Biochemist: The target is a bacterial winged helix-turn-helix transcriptional regulator: MLDEQEINRLAETFKVLGDPTRIKILSALATEELCVCDLAAALELSVSAVSHQLRVLKGARLVKYRREGKNIFYSLDDEHVISLFRLALEHVRHN

The starting design is an 85-residue minibinder: GLSGDEIADRLIPEAVARLRRLGYTSRREIMQFELAMNAHVDIALSGEPDEDMEAAIRDVLAELPPAFVEGYHEFARLYEEALRQ

The two are predicted to dock like this:
């Protein structure tokens, strides 16, 4: 029951998820809201490297942000993204 | 032509290096400068207005020395020129 648009969007989503750095970012955001500086420090990456990855994730609708003053805080886009990540992790861990 | 990300990958380090050569080496200020330039890239590539990101840029720039603010505007100008090509 998938049309061509759905097939392409789904394929692109998994392509975006297929990157270790982006997985590390999503893992960190699964537990709390974080700004770019927090992610850069946690992952030992530059601000520009993290910003680039967040741009890719945002374009795939995997993350969202909100502003609080001069700070921009990122989080997982919705409960579906959280569930997708957790199910994939369960699969990887299954014996 | 170069993609918007490829343009940013070239122009952002050049902008930072220019300010460092002029003696602007504060780690915190350079980090804030990078944040502002990357926020501009986010807005430019999103294809839609982003009031939150624009406000964040203004707030960051308000706390930076004039040389960083001038550098940000020069970066934004060069970035937009490169996108048109």
């Amino acid at each position: 029951m998938l049309d061509e648009q759905e097939i392409n969007r789904l394929a692109e989503t998994f392509k975006v998820l297929g990157d270790p750095t982006r997985i590390k970012i999503l893992s960190a955001l699964a537990t709390e809201e974080l700004c770019v500086c927090d992610l850069a420090a946690a992952l030992e990456l530059s601000v520009s490297a993290v910003s680039h990855q967040l741009r890719v994730l945002k374009g795939a609708r995997l993350v969202k942000y909100r502003r609080e003053g001069k700070n921009i805080f990122y989080s997982l886009d919705d409960e579906h993204v959280i569930s997708l990540f957790r199910l994939a992790l369960e699969h990887v861990r299954h014996n | 032509g170069l993609s918007g990300d490829e343009i940013a990958d070239r122009l952002i380090p050049e902008a930072v290096a220019r300010l460092r050569r002029l003696g602007y080496t504060s780690r915190r200020e350079i980090m804030q400068f990078e944040l502002a330039m990357n926020a501009h890239v986010d807005i430019a590539l999103s294809g839609e207005p982003d009031e939150d990101m624009e406000a964040a840029i203004r707030d960051v720039l308000a706390e930076l020395p004039p040389a960083f603010v001038e550098g940000y505007h020069e970066f934004a100008r060069l970035y937009e020129e490169a996108l048109r090509q």

Where do they meet?

Structural biologist: The site spans the target's helical residues Cys37, Val47, Ser48, Ser51, His52 and Arg55, its strand residues Tyr65, Arg67 and Ile72, and Lys70 in a loop. Binder helix 2 lies against the helical part, helix 3 covers the strands and loop, and helix 1 contributes Asp5. All the structures and outcomes here are computed predictions for that interface, not measurements.

Biochemist: The starting design is our first baseline. After the replacement E34L, does the binder attach better?

Structural biologist: No, it is predicted to attach less well. Glu34 in binder helix 2 rests against target Val47, and so does leucine. The contacts don't explain the loss, though the acidic group may suit this positively charged site.

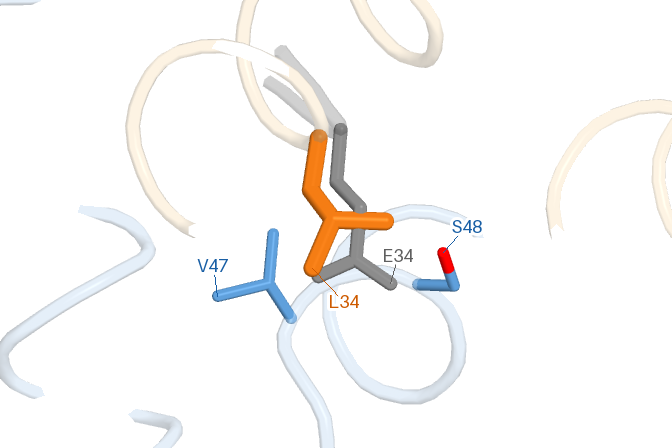
E34L beside target Val47 and Ser48, with the old side chain gray, the new one orange and target residues blue. Here and below, any dashes link polar atoms that lie close in one sampled model; some don't hold up in repeat predictions, and the text doesn't count them.

Biochemist: Would I12A hurt the binder's grip?

Structural biologist: Yes, it is expected to weaken binding. Ile12 in binder helix 1 only grazes target Ser48. Alanine makes no lasting contact, and binder Met31 loses its contact with target Val47, so the larger side chain may help position the neighbouring helix.

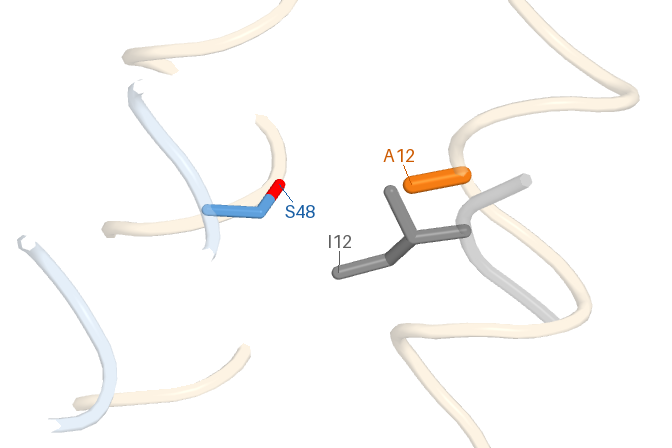
I12A near target Ser48.

Biochemist: Does D59K leave binding unchanged?

Structural biologist: No, predicted binding goes down. Asp59 in binder helix 3 forms a salt bridge with target Arg67 and touches target Lys70. Lysine loses the bridge and lies against target Gly69 and Lys70, where its positive charge is probably unwelcome.

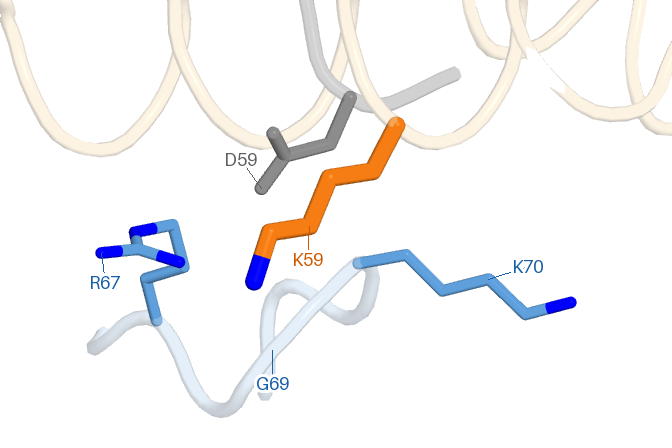
D59K with target Arg67, Gly69 and Lys70.

Biochemist: Is A44M/E63D worth pursuing?

Structural biologist: Not for binding, which is predicted to be unchanged. Position 44 in binder helix 2 makes no persistent target contact with either side chain. In helix 3, the shorter Asp63 gives up glutamate's packing against target Lys70 but keeps the salt bridge. Neither replacement is carried forward.

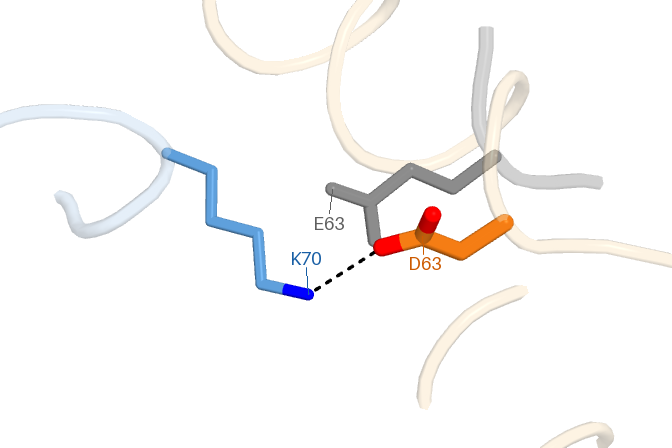
E63D beside target Lys70.

Biochemist: Where does M53R stand relative to the baseline?

Structural biologist: Far behind it in predicted binding. Met53 in binder helix 3 nestles against target Tyr65 and Ile72, an aromatic and aliphatic surface suited to a flexible, nonpolar side chain. Putting a charge there is probably costly, but the variant cannot be placed reliably on the target, so its contacts are unknown.

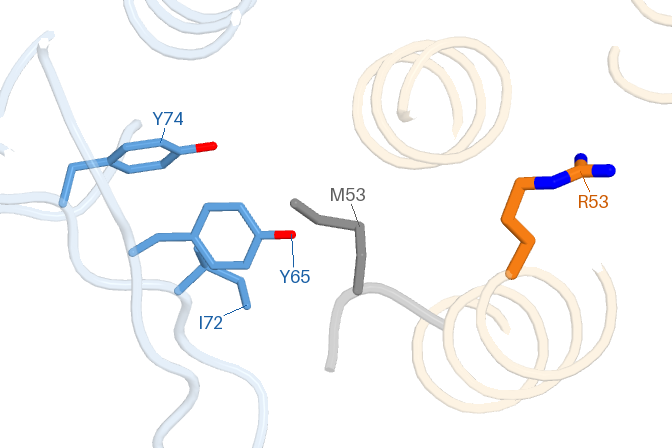
M53R laid onto the earlier design's pose, with target Tyr65, Ile72 and Tyr74.

Biochemist: Does A55L gain or lose affinity?

Structural biologist: It gains predicted affinity and becomes the baseline. Alanine and leucine at this binder helix 3 position both contact target Arg67. Arginine has a hydrocarbon stem beneath its charged tip, and leucine plausibly covers more of it.

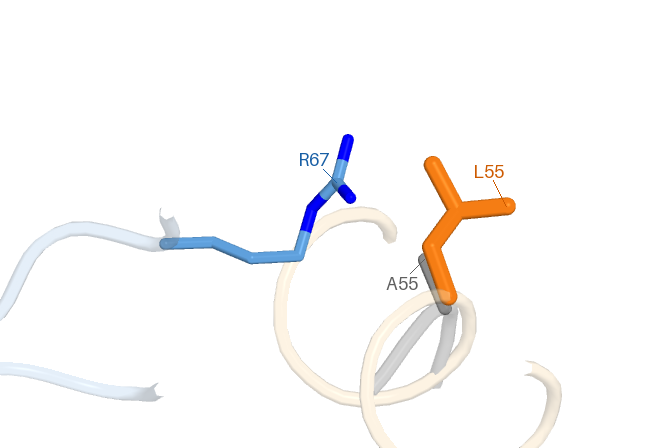
A55L beside target Arg67.

Biochemist: With Leu55 now in the binder, does D42Y make it attach better?

Structural biologist: No, it is modelled to attach about as before, so Asp42 stays in binder helix 2. Tyrosine gives up the salt bridge to target Arg55 while still touching that residue, and reaches target Lys58 and Tyr65. Hydrogen bonds from binder Asp5 to target His52 and from the binder's Asn38 backbone to target Arg55 also disappear. Broader packing may offset the polar losses.

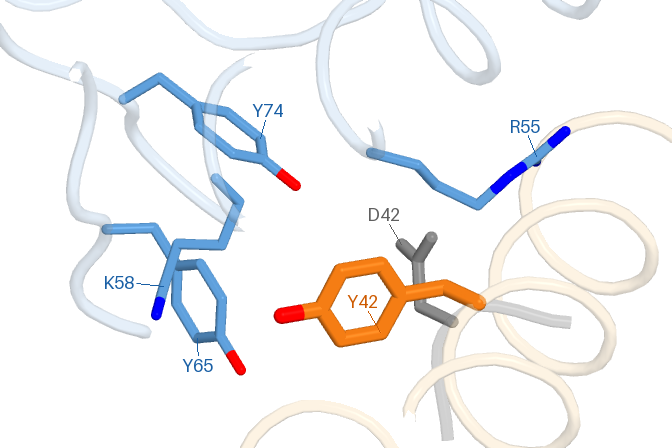
D42Y among target Arg55, Lys58, Tyr65 and Tyr74.

Biochemist: Would L55W/A56W hurt the grip?

Structural biologist: Yes, predicted binding weakens greatly. In binder helix 3, Leu55 rests on target Arg67, and Ala56 fits against target Arg67, Lys70 and Ile72. Trp55 hardly reaches that arginine, while Trp56 leaves it, contacting target Lys70, Asn71 and Ile72 and hydrogen bonding to the lysine's backbone. Binder Asp5 and Asn38 lose the same hydrogen bonds as in the previous step. Two large rings may shift the binder, but neither can be blamed alone.

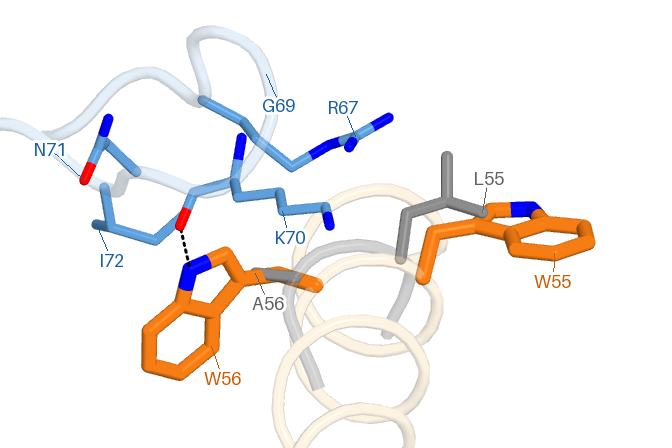
L55W/A56W with target Arg67, Lys70, Asn71 and Ile72.

Biochemist: Does E29L/D52N leave binding unchanged?

Structural biologist: Yes, computed binding is about the same, and the baseline stays. Position 29 in binder helix 2 has no consistent target contact either way. In helix 3, Asn52 loses aspartate's salt bridge to target Arg67 but still touches it and adds target Tyr65. Binder Asp59 gains contact with target Gly69, while the binder's Asn38 backbone loses its bond to target Arg55. The bridge seems dispensable in this combination.

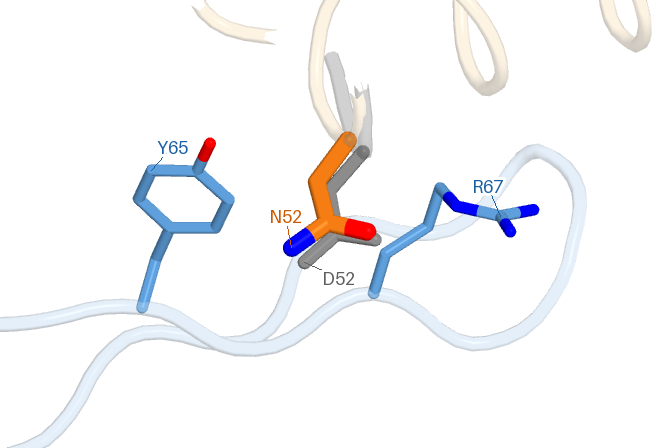
D52N beside target Tyr65 and Arg67.

Biochemist: Is D59I worth pursuing?

Structural biologist: Not for binding; the prediction is about the same. Isoleucine loses the bridge to target Arg67 and lies against target Gly69 and Lys70. Binder Asn38 gains a hydrogen bond to target Arg55, and binder Glu63 loses packing against target Lys70. Since a neutral residue is tolerated here, the earlier lysine may have suffered more from its charge than from the missing bridge.

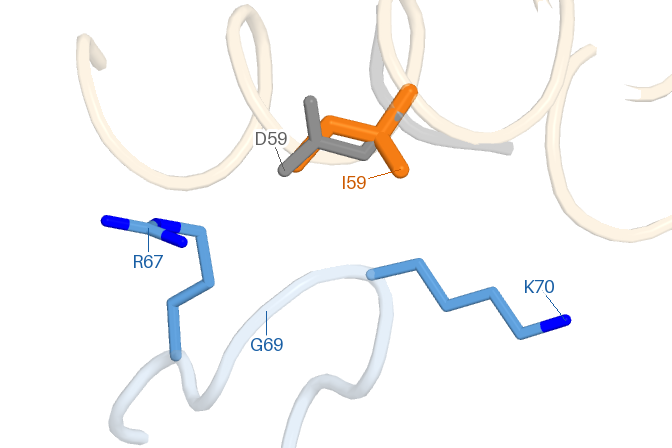
D59I with target Arg67, Gly69 and Lys70.

Biochemist: Where does I12L/L55V stand against the baseline?

Structural biologist: Behind it in modelled binding. Binder Leu12 skims target Ser48, as isoleucine does. Binder Val55 still meets target Arg67, but binder Asp59 loses its bridge to that arginine. Valine is shorter and less suited to helices than leucine, which may matter, though this step doesn't separate the replacements.

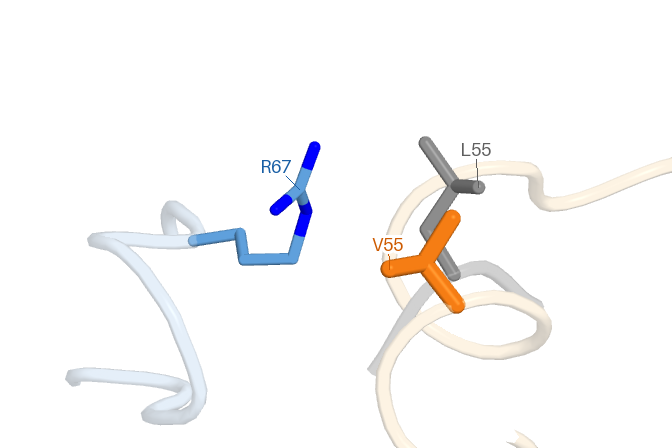
L55V beside target Arg67.

Biochemist: Does D5E gain or lose affinity?

Structural biologist: It gains affinity in the prediction and joins A55L in the baseline. Like aspartate, Glu5 in binder helix 1 touches and hydrogen bonds to target His52 and forms a salt bridge with target Arg55. Binder Asn38 also gains a hydrogen bond to that arginine. The extra methylene may let the acid reach the same partners with better geometry.

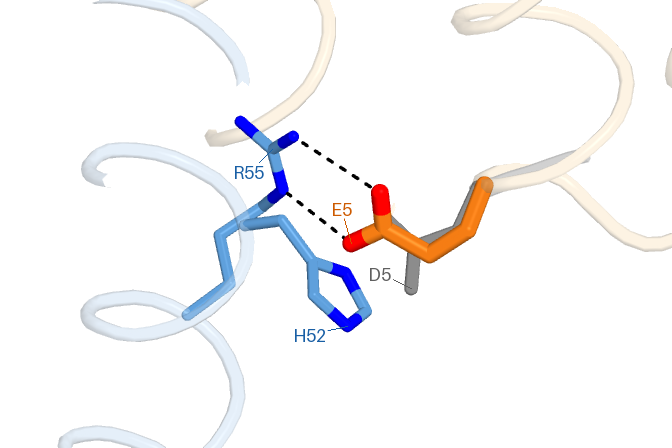
D5E with target His52 and Arg55.

Biochemist: After D59P, does the binder attach better?

Structural biologist: No, it is expected to attach less well. Proline keeps contact with target Lys70 but loses the bridge to target Arg67. Binder Ala56 parts from both, and binder Leu35 from target Cys37, although binder Glu5 and Met31 gain packing against target Arg55 and Val47, respectively. Given that isoleucine is tolerated, the likely problem is distortion of helix 3, as proline lacks the backbone hydrogen that helices use for bonding.

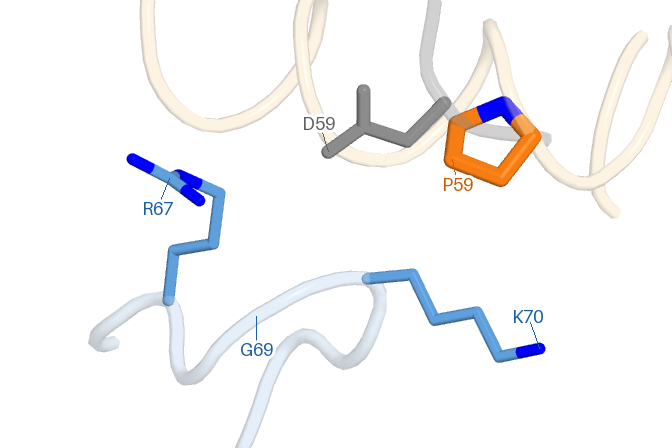
D59P with target Arg67, Gly69 and Lys70.

Biochemist: Would Q32E/L35I hurt the grip?

Structural biologist: No, it is predicted to improve it, and both binder helix 2 replacements enter the baseline. Gln32 only brushes target Lys70, whereas Glu32 forms a salt bridge with it. Leu35 contacts target Val36, Cys37 and Val47, while Ile35 retains just the last. The new charge pair is an appealing explanation, but neither replacement is seen alone.

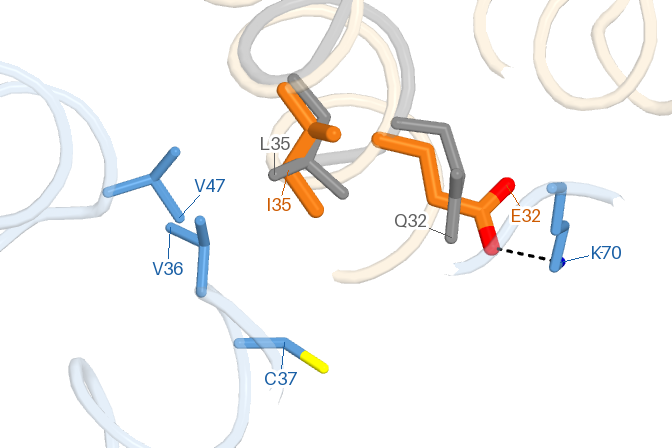
Q32E/L35I with target Val36, Cys37, Val47 and Lys70.

Biochemist: Does N38L leave binding unchanged?

Structural biologist: Yes, predicted binding holds steady, so Asn38 stays in binder helix 2. Asparagine hydrogen bonds to target Ser48 and Arg55 and sits against target Ser48 and Ser51. Leucine loses the hydrogen bonds, keeps touching both serines and adds target Val47. Nonpolar contact seems to compensate.

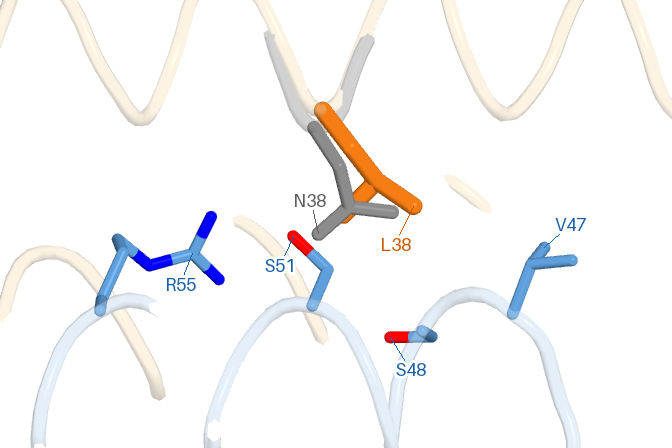
N38L among target Val47, Ser48, Ser51 and Arg55.

Biochemist: Is E34D worth pursuing?

Structural biologist: Not for binding, which is computed to be unchanged. Aspartate keeps the contact with target Val47 and adds a hydrogen bond to target Ser48, without evident benefit. Set beside the loss with leucine, this suggests that an acidic or polar group matters more here than length.

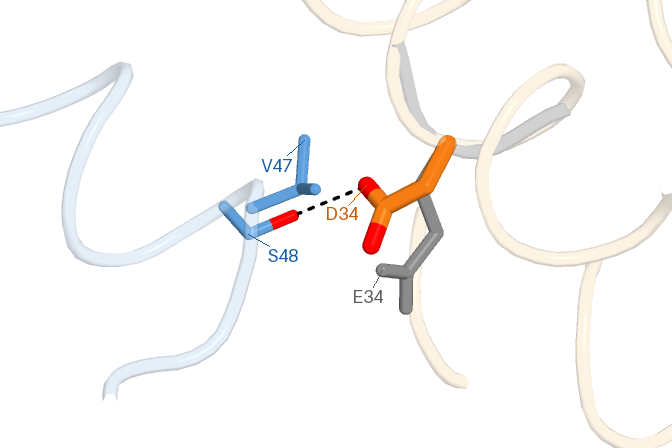
E34D beside target Val47 and Ser48.

Biochemist: Where does L45D stand relative to the baseline?

Structural biologist: Level with it in predicted binding. Leu45 in binder helix 2 scarcely reaches target Arg55. Aspartate makes fuller contact but no salt bridge, perhaps because that arginine already pairs with binder Glu5 and Asp42.

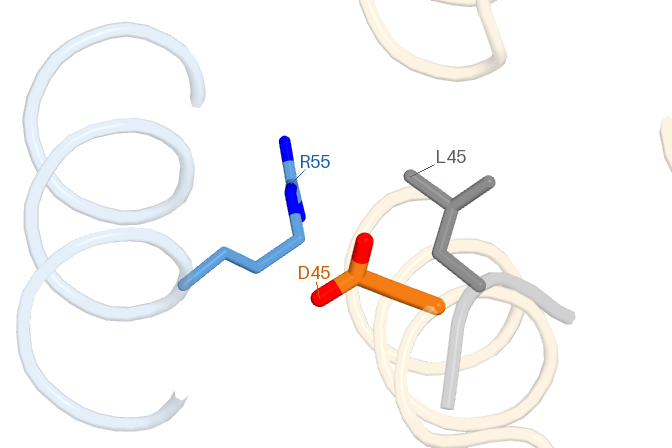
L45D beside target Arg55.

Biochemist: Does E32R/E63R gain or lose affinity?

Structural biologist: It loses predicted affinity. Both binder glutamates form salt bridges with target Lys70, whereas Arg32 has no stable target contact and Arg63 only grazes the lysine. Binder Asp52 also loses its bridge to target Arg67, and binder Ala56 leaves target Arg67 and Lys70, though binder Glu5 gains packing against target Arg55. Repulsion around the loop is a likely cause, with each replacement's share unknown.

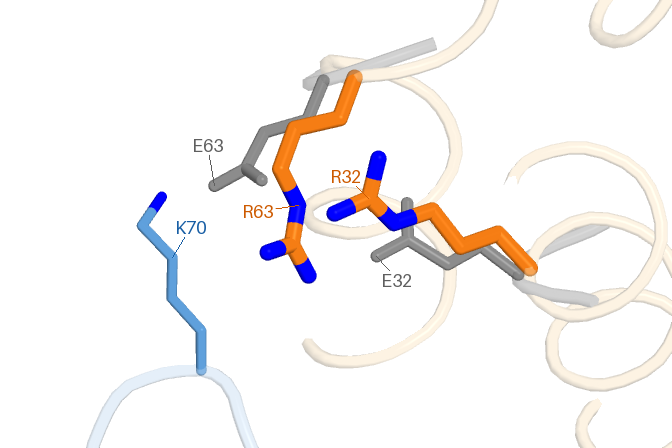
E32R/E63R around target Lys70.

Biochemist: After A56F, does the binder attach better?

Structural biologist: No, it is predicted to attach about as before. Phenylalanine keeps alanine's contacts with target Lys70 and Ile72 and trades target Arg67 for Asn71. Binder Asp52 loses its bridge to that arginine, and binder Asp59 and Val60 lose contact with target Gly69 and Lys70, respectively. A ring apparently fits here, but at its neighbours' expense.

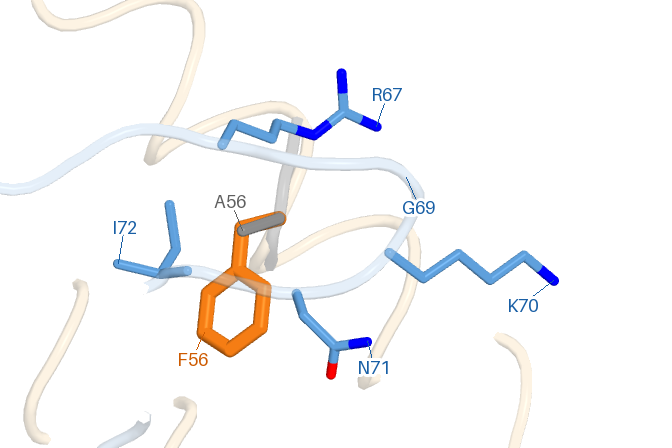
A56F with target Arg67, Gly69, Lys70, Asn71 and Ile72.

Biochemist: Which design comes out best overall?

Structural biologist: The one carrying D5E/Q32E/L35I/A55L, which has a confidently modelled interface and is predicted to bind far better than the start. Its sequence is: GLSGEEIADRLIPEAVARLRRLGYTSRREIMEFEIAMNAHVDIALSGEPDEDMELAIRDVLAELPPAFVEGYHEFARLYEEALRQ

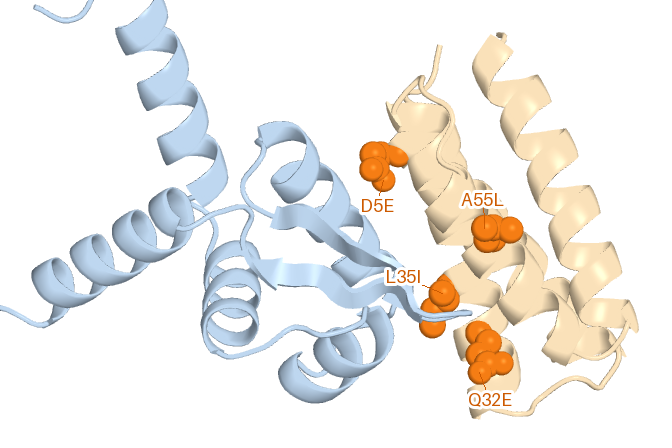
The final complex, with the target pale blue, the binder pale orange and the side chains of D5E/Q32E/L35I/A55L as orange spheres.

Biochemist: What does this target want from a binder?

Structural biologist: The predictions favor acids around its basic residues. Binder Glu5 serves target His52 and Arg55, and does so better than aspartate. Binder Asp42 pairs with target Arg55 and Lys58, binder Asp52 and Asp59 with target Arg67, and binder Glu32 and Glu63 with target Lys70. Some polar contacts, at binder positions 38, 42, 52 and 59, can be traded for packing with little change.

They also favor nonpolar side chains among those charges: binder Met53 against target Tyr65 and Ile72, binder Leu55 along target Arg67, and binder Met31 and Ile35 against target Cys37 and Val47, respectively. The binder's Ile35 and Glu32 are supported only as a pair. Binder position 34 accepts either acid, and position 56 accepts alanine or phenylalanine.

On the binder, the predictions argue against arginine at 53, lysine or proline at 59, arginines at both 32 and 63, tryptophans at both 55 and 56, and leucine at 34. They also favor keeping Ile12, even though it hardly meets the target.